# How does a nanobody hold a greasy helix ringed with charge?

Our target is a glycosyltransferase family 2 protein from Comamonadaceae, and our binder is a nanobody. Every structure and every outcome here comes from a model; nothing has been tested at the bench.

Target sequence: MNSTHPPILLTSSVVAHDTGVALSDTQERTQLALESVREWLRIDPGLRIVLCDGSGFDFSELVADRFPQADIECLPFHNDAERVRQFGRGYGEGEIVRYATKHSRFIAQAGCFAKCTSKLWVENYAECLKHWNGNMRFKGVFLDVFSPWKKTEFAYIDTRFYMVSCDSYRRYFEDAHLHIRKEQGHGLEECFRDVVREKALAHILLPIPPVIAGIGGGTGTHYRNPLKRRLKEKLRLQLVRASRDHAHLF

Starting nanobody: QVQLQESGGGLVQPGGSLRLSCAASGRTFNIYAASWFRQAPGKEREFVAVASWILGIAFYADSVQGRFTVSRDDAKNTVYLQMNSLKPEDTAVYYCAIFVLDPSGRIHAYWGQGTQVTVSS

Computed backbone of the complex, before any changes:
Amino acid sequence: MNSTHPPILLTSSVVAHDTGVALSDTQERTQLALESVREWLRIDPGLRIVLCDGSGFDFSELVADRFPQADIECLPFHNDAERVRQFGRGYGEGEIVRYATKHSRFIAQAGCFAKCTSKLWVENYAECLKHWNGNMRFKGVFLDVFSPWKKTEFAYIDTRFYMVSCDSYRRYFEDAHLHIRKEQGHGLEECFRDVVREKALAHILLPIPPVIAGIGGGTGTHYRNPLKRRLKEKLRLQLVRASRDHAHLF
Amino acid sequence: QVQLQESGGGLVQPGGSLRLSCAASGRTFNIYAASWFRQAPGKEREFVAVASWILGIAFYADSVQGRFTVSRDDAKNTVYLQMNSLKPEDTAVYYCAIFVLDPSGRIHAYWGQGTQVTVSS
Repeated sequence: MNSTHPPILLTSSVVAHDTGVALSDTQERTQLALESVREWLRIDPGLRIVLCDGSGFDFSELVADRFPQADIECLPFHNDAERVRQFGRGYGEGEIVRYATKHSRFIAQAGCFAKCTSKLWVENYAECLKHWNGNMRFKGVFLDVFSPWKKTEFAYIDTRFYMVSCDSYRRYFEDAHLHIRKEQGHGLEECFRDVVREKALAHILLPIPPVIAGIGGGTGTHYRNPLKRRLKEKLRLQLVRASRDHAHLF
Repeated sequence: QVQLQESGGGLVQPGGSLRLSCAASGRTFNIYAASWFRQAPGKEREFVAVASWILGIAFYADSVQGRFTVSRDDAKNTVYLQMNSLKPEDTAVYYCAIFVLDPSGRIHAYWGQGTQVTVSS
């Protein structure tokens, strides 16, 4: 299948509406988002980037000043702050992605996108892109992989980074965030896993672990991926890929 | 039929060493990976180690890092856990699992019944 390289959709919310957020300073959040744009362009200078901010912040002047040679589309969007407070960051992210897929010129032209949470980037994106199938690729999270006494559990999808066609997004995932049950610990990641199960989707998981770097806006945690952890995740995925019960997901 | 048999457990003084074996009977296997777990009395099964020789990786629980080593002998269809500098808290039943790659590219798991290790002061 001939595939167009997906634009990178960076989801941002630089004006925080959650009092528990460790990175509440708008200026700091703005600079971390710009750092992620710089890191994505270091990975591949030819990327088309869609920066969609759900707090209504318009990055246009900042990106034009900092990255004058880059293909960056800025989409300010005003998320419903009360609903984001009520249903959590996963709800707000789902609304941002839904807005961007309807309004981005780059995404419309490509028919697909690679979503990443702003302030983050994927160090091995070029390797991940080799596994892009023109439809969808997610990082699956599995439990009990090394234990033969328990069935390996497909626990959730890591929604910090994924690649999806616009057709598959609209068909399967566009409304997934509407099923978040914050009080039951059922977040966006579980909602995406539920879609995969309910629709019996196959060939939708990345066969290699994405190396996510940057700082998480919700916790203030700076992401690091030591080599040993990366290799353990690679072994985990290789065992799951070859398993009877889960091989079809890859 | 393929069966796994753990052996090499027993009673040892603190600071001592044991080498556990996990041997498969039957035809020769292409061992892809192996893991070891343990269960102390009244506790849940605890991860000890996992190794893949194809990836050149081994990973150990923090409590055993630097003291335990996983290895294999393909000619004998056997996986080993070398346990050095043993402590009383290492007292447990030790279980092995072997992950075997078949010719179709699928991985099958086999596991044993366990072997008792007692570290007594």

Residues are numbered straight along each chain, not by an antibody scheme.

What problem does this site pose? The target offers helices carrying L231, L235 and L239, but K228, K232, K234 and Q238 sit among those leucines. Beside them lies a loop with F146, P148 and W149, and at the far end come A242, S243 and R244. A binder must cover the greasy parts without stranding the polar ones. The starting nanobody sets L55, I57 and F59 along the helix, F99 between F146 and L239, and R106 near S243. This is our first reference.

## Y32→F

Y32, in CDR1, hydrogen-bonds to target Q238 and lies against Q238 and L239. The replacement removes one hydroxyl and keeps the ring. Is this mutant likely to be stickier toward the target?

No, it is likely far less sticky, so the reference stays. The model no longer settles on a reliable placement for F32, so there are no new contacts to read. Losing the polar partner for Q238 may contribute, though one hydroxyl seems a small cause for so large a predicted drop.

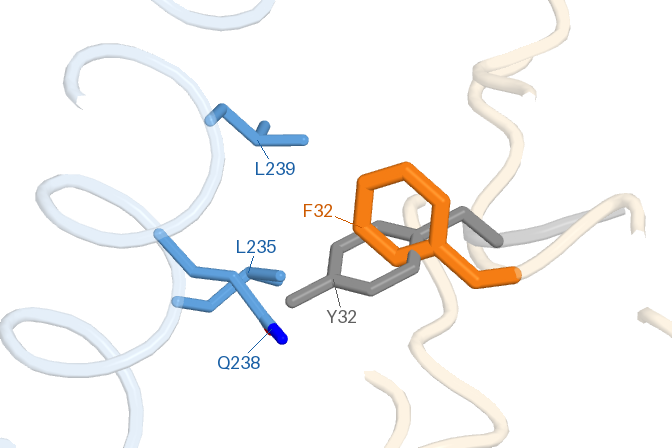
Y32→F in close-up, with the old side chain in gray, the new one in orange and target residues L235, Q238 and L239 in blue. Each close-up shows one of several predicted models, with close polar atoms joined by dashes; the text follows the consensus of the predictions, so the two can differ.

## I57→V with R106→W

In CDR2, I57 rests on target L231. In CDR3, R106 hydrogen-bonds to the backbone of S243. One replacement trims a greasy side chain; the other trades a charged chain for a large aromatic one. Is it true that the pair would leave binding unaffected?

No, binding is predicted to rise, and both replacements enter the reference. V57 still covers L231, while W106 now spreads over A242, S243, R244 and A247. The wide aromatic surface probably suits this end of the helix, where a positive arginine faced the target's own R244. Still, the two changes arrive together, and neither can claim the gain alone.

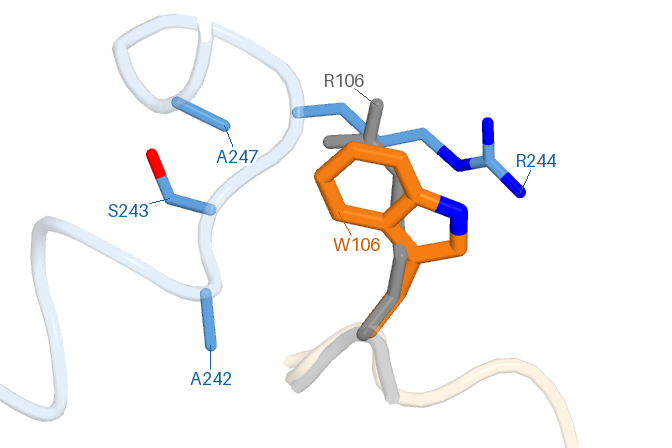
R106→W in close-up, with target residues A242, S243, R244 and A247.

## S35→Y with L55→G

S35, in CDR1, hydrogen-bonds to the backbone of target F146. L55, in CDR2, now packs against L235 and Q238. This mutant puts a bulky ring at the first position and removes the side chain at the second. How well does it bind?

Probably far less well than before, and the reference is unchanged. Neither Y35 nor G55 is placed reliably by the model. The likely trouble is size in both directions, too much at 35 and too little at 55, but the pair cannot tell us which matters more.

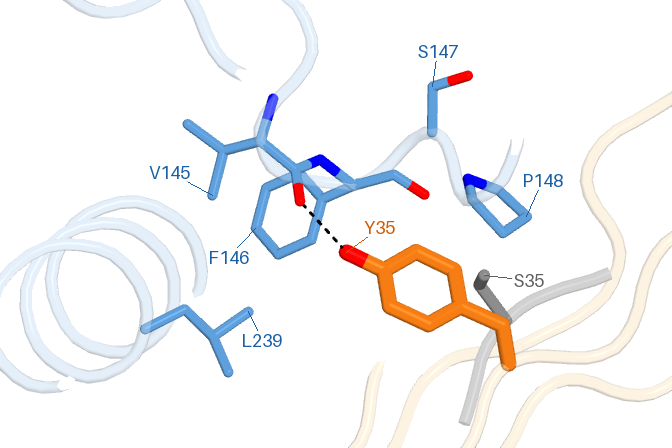
S35→Y in close-up, with target residues V145, F146, S147, P148 and L239.

## S35→A with L55→E

Here are the same two positions with different chemistry. S35 still offers its hydrogen bond to the F146 backbone, and L55 still covers L235 and Q238. Alanine removes the hydroxyl; glutamate brings a negative charge near K234. Does binding survive intact?

No, it is predicted to weaken, and the reference stands. A35 has only a marginal contact with F146, and E55 only grazes K234, L235 and Q238, although F37 picks up P148. The lysine nearby does not seem to repay the lost greasy contact, perhaps because glutamate is a poor match for L235. The shares of the two replacements remain unseparated.

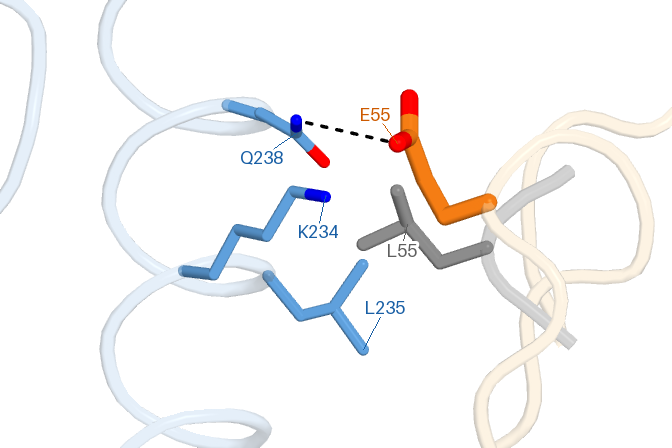
L55→E in close-up, with target residues K234, L235 and Q238.

## A109→G

A109, late in CDR3, makes only a fleeting contact with target P148. Glycine deletes its single methyl group. Is the mutant likely to be stickier?

Yes, likely stickier, and G109 joins the reference. Its own contact stays as faint as before. Elsewhere F99 gains P148, while Y95 gives up W149. Glycine makes a backbone more flexible, which may let the loop settle differently, but the contacts alone do not explain the gain.

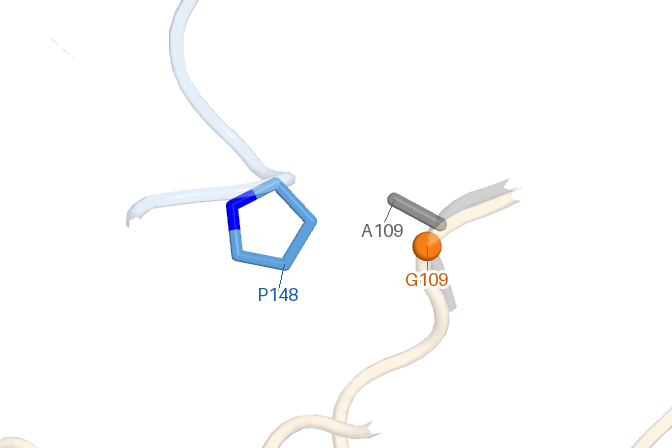
A109→G in close-up, with target residue P148.

## S52→A with F59→W

Both positions lie in CDR2. S52 packs on target L235, and F59 lies across K228, L231 and K232. The first replacement loses a hydroxyl; the second enlarges an aromatic ring system. Would binding be unaffected?

No, binding is predicted to drop, and the reference keeps S52 and F59. Yet look at what W59 does: it holds all its old contacts, adds L235, and its backbone hydrogen-bonds to the backbone of K228. A52 keeps L235, V57 reaches K228, and the backbone of A58 also bonds to K228. Against this, V50 loses L235, and L55 loses both K234 and L235. Perhaps the larger ring displaces its neighbors, so that local gains cost more than they bring.

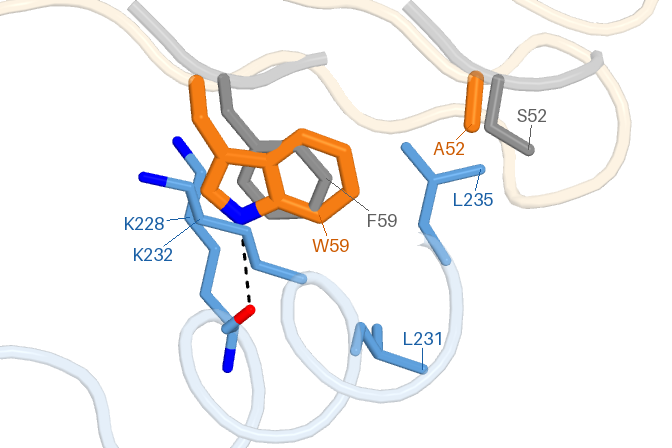
S52→A and F59→W in close-up, with target residues K228, L231, K232 and L235.

## N30→S with W106→Y

N30, in CDR1, has no steady contact with the target. W106 covers A242, S243, R244 and A247. The mutant makes residue 30 smaller and gives 106 a smaller, more polar ring. How well does it bind?

Probably less well than before; the reference remains. S30 still touches nothing steadily, and Y106 keeps S243 and R244 but loses the two alanines. Around it the contacts reshuffle: F37 gains P148, L55 gains Q238 and Y95 gains W149, while Y32 loses its packing on Q238, F99 loses P148 and W111 loses W149. Tyrosine's smaller greasy surface is a plausible reason, though N30→S came along with it.

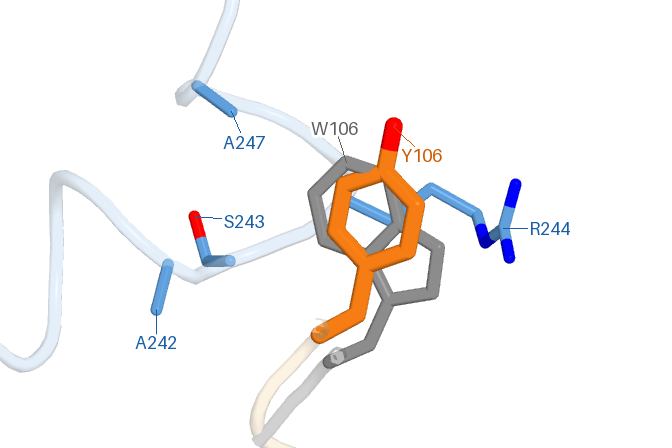
W106→Y in close-up, with target residues A242, S243, R244 and A247.

## Y32→F with I54→S

We return to Y32, still hydrogen-bonded to Q238 and packed on Q238 and L239. This time its replacement is joined by one at I54, a CDR2 residue with no steady target contact. Does binding survive intact?

Yes, and it is predicted to improve, so both replacements are carried forward. F32 keeps its packing on Q238 and L239 without the hydrogen bond, and S54 just brushes Q238. A small polar serine may suit the neighborhood of a glutamine better than isoleucine does. But the reference has also changed since Y32→F was tried alone, so we cannot say whether I54→S or the new background makes F32 acceptable.

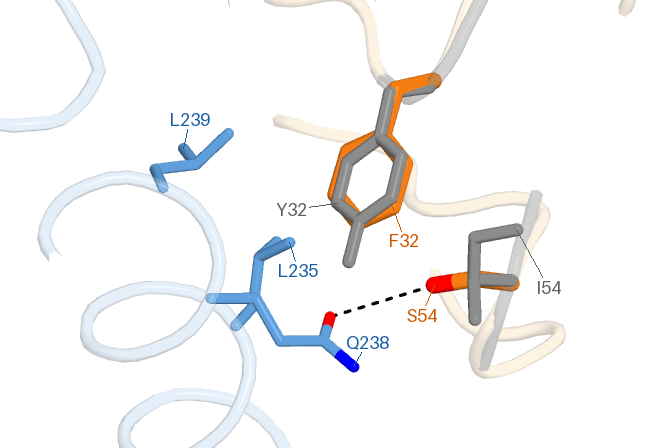
Y32→F and I54→S in close-up, with target residues L235, Q238 and L239.

## F99→W with H108→D

F99, in CDR3, packs on target F146, P148 and L239. H108 has no steady contact. Tryptophan enlarges the first side chain, and aspartate puts a negative charge at the second. Is the mutant likely to be stickier?

No, likely far less sticky, and the reference holds. On paper the contacts look richer: W99 touches the same three residues, and both D108 and the existing D102 form salt bridges with R244. Those charge pairs evidently do not rescue the prediction. Tryptophan's extra bulk may be hard to accommodate, but this pair cannot prove it.

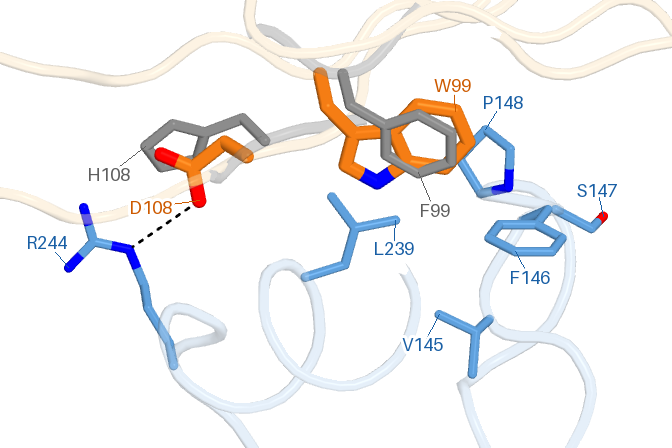
F99→W and H108→D in close-up, with target residues V145, F146, S147, P148, L239 and R244.

## A58→G with F99→W

Now F99→W has a different companion. A58, in CDR2, has no steady target contact, while F99 still packs on F146, P148 and L239. Is it true that this mutant would bind as before?

No, binding is predicted to drop sharply, and the reference is kept. G58 remains without a contact, and W99 again touches the same three residues. The list of contacts does not show the damage; the size of tryptophan is again a reasonable suspect.

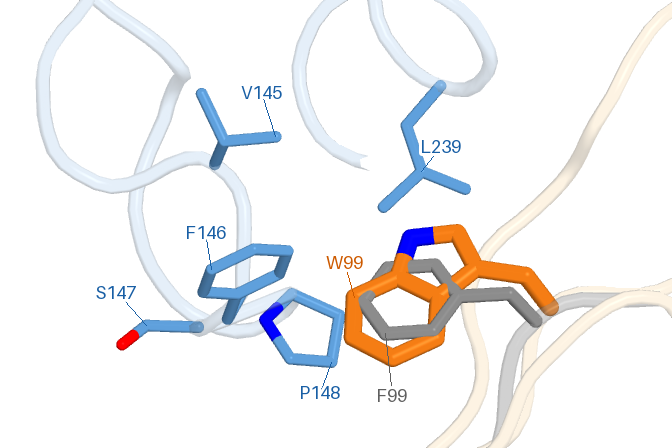
F99→W in close-up, with target residues V145, F146, S147, P148 and L239.

## A58→G with L101→R

Keep A58→G, leave F99 alone, and change L101 in CDR3 to arginine. Neither A58 nor L101 touches the target steadily. How well does this mutant bind?

Probably about as well as before, so the reference does not change. G58 and R101 also make no steady contact. Even a new positive charge appears to matter little here, presumably because it has no close partner on the target.

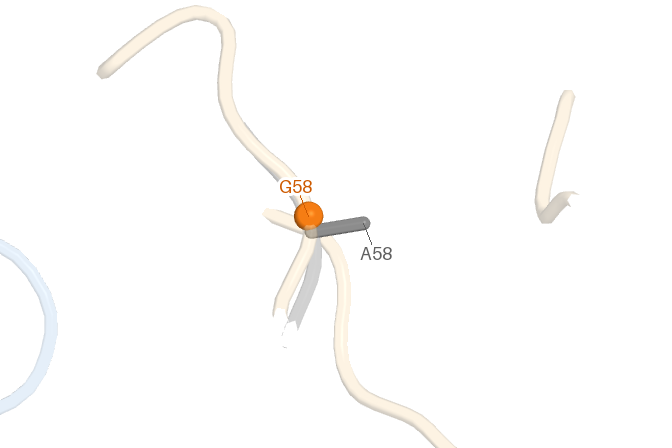
A58→G in close-up, with no target residue near enough to be drawn.

## W53→F

W53, in CDR2, is a large aromatic residue with no steady target contact. Phenylalanine is smaller. Does binding survive?

Yes, it is predicted to stay essentially intact, and the reference keeps W53. F53 touches nothing steadily either, so the lost size likely costs the interface little.

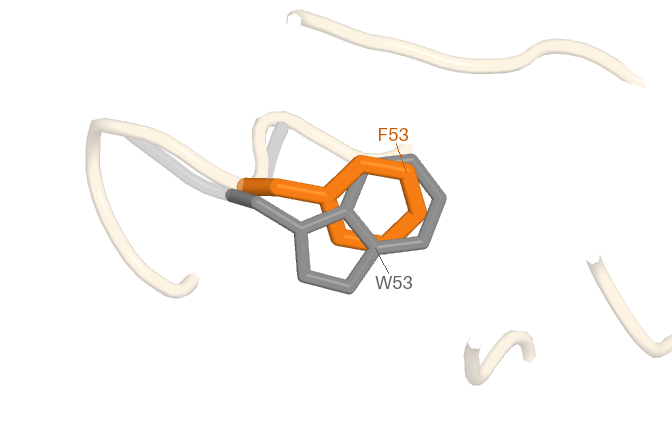
W53→F in close-up, with no target residue near enough to be drawn.

## N30→T with W53→F

Add a second silent position: N30, again without a steady contact, becomes threonine beside the same W53→F. Is this mutant likely to be stickier?

No, likely unchanged, and the reference stays put. Neither T30 nor F53 gains a steady contact, which fits the flat prediction.

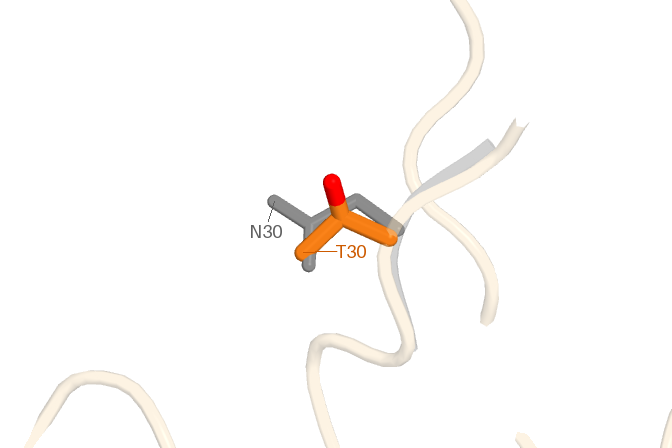
N30→T in close-up, with no target residue near enough to be drawn.

## F99→W

Finally, F99→W stands alone, starting from the same packing on F146, P148 and L239. Would binding be unaffected?

No, it is predicted to fall far, and the reference survives. W99 keeps all three contacts, yet this single replacement is enough for a large predicted loss. The likely reading is that the pocket tolerates phenylalanine's size but not tryptophan's, although the contacts do not show the strain.

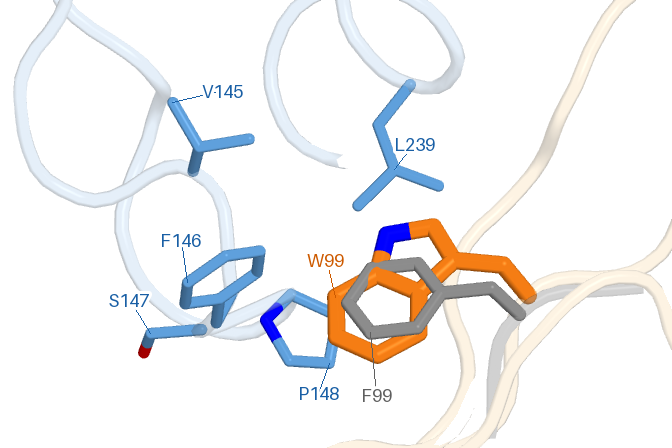
F99→W on its own in close-up, with target residues V145, F146, S147, P148 and L239.

## The design that remains

The best design is therefore the mutant that added Y32→F and I54→S to I57→V, R106→W and A109→G. It is predicted to bind far better than the starting nanobody, and its modelled interface is confident.

Final nanobody: QVQLQESGGGLVQPGGSLRLSCAASGRTFNIFAASWFRQAPGKEREFVAVASWSLGVAFYADSVQGRFTVSRDDAKNTVYLQMNSLKPEDTAVYYCAIFVLDPSGWIHGYWGQGTQVTVSS

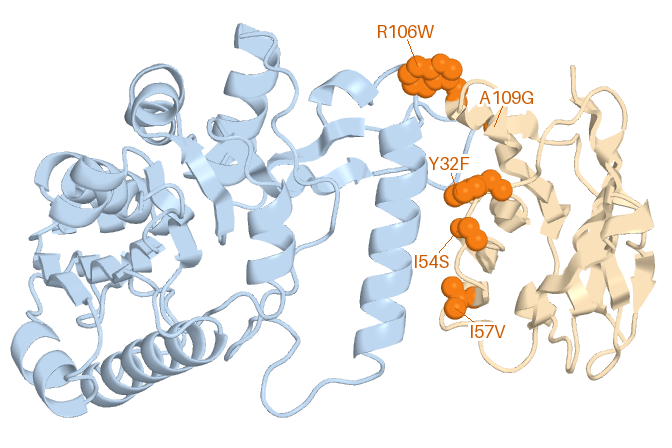
The whole final complex, with the target in pale blue, the binder in pale orange and the side chains that differ from the start as orange spheres.

## What this target wants from a binder

What do the predictions favor? Start with position 99, which faces F146, P148 and L239: keep phenylalanine, and avoid tryptophan, the clearest lesson here because it was tried alone. At 106, beside A242, S243, R244 and A247, they favor a broad tryptophan over arginine or tyrosine, though each comparison included a second change.

Along the helix, L55 and the small greasy residue at 57 cover L235 and L231. Glycine and glutamate at 55 both accompanied losses, as did tyrosine and alanine at 35, where serine reaches the F146 backbone; these pairs were never separated, so keeping S35 and L55 is the cautious choice. The same caution favors S52 and F59. Position 32 wants an aromatic ring against Q238 and L239, but whether it needs the hydroxyl depends on its surroundings.

Positions 30, 53, 58 and 101 look permissive, so they offer little leverage on binding. Above all, avoid judging a replacement by its contacts alone: new salt bridges to R244 and a wider reach at 59 both appeared in mutants predicted to bind less well.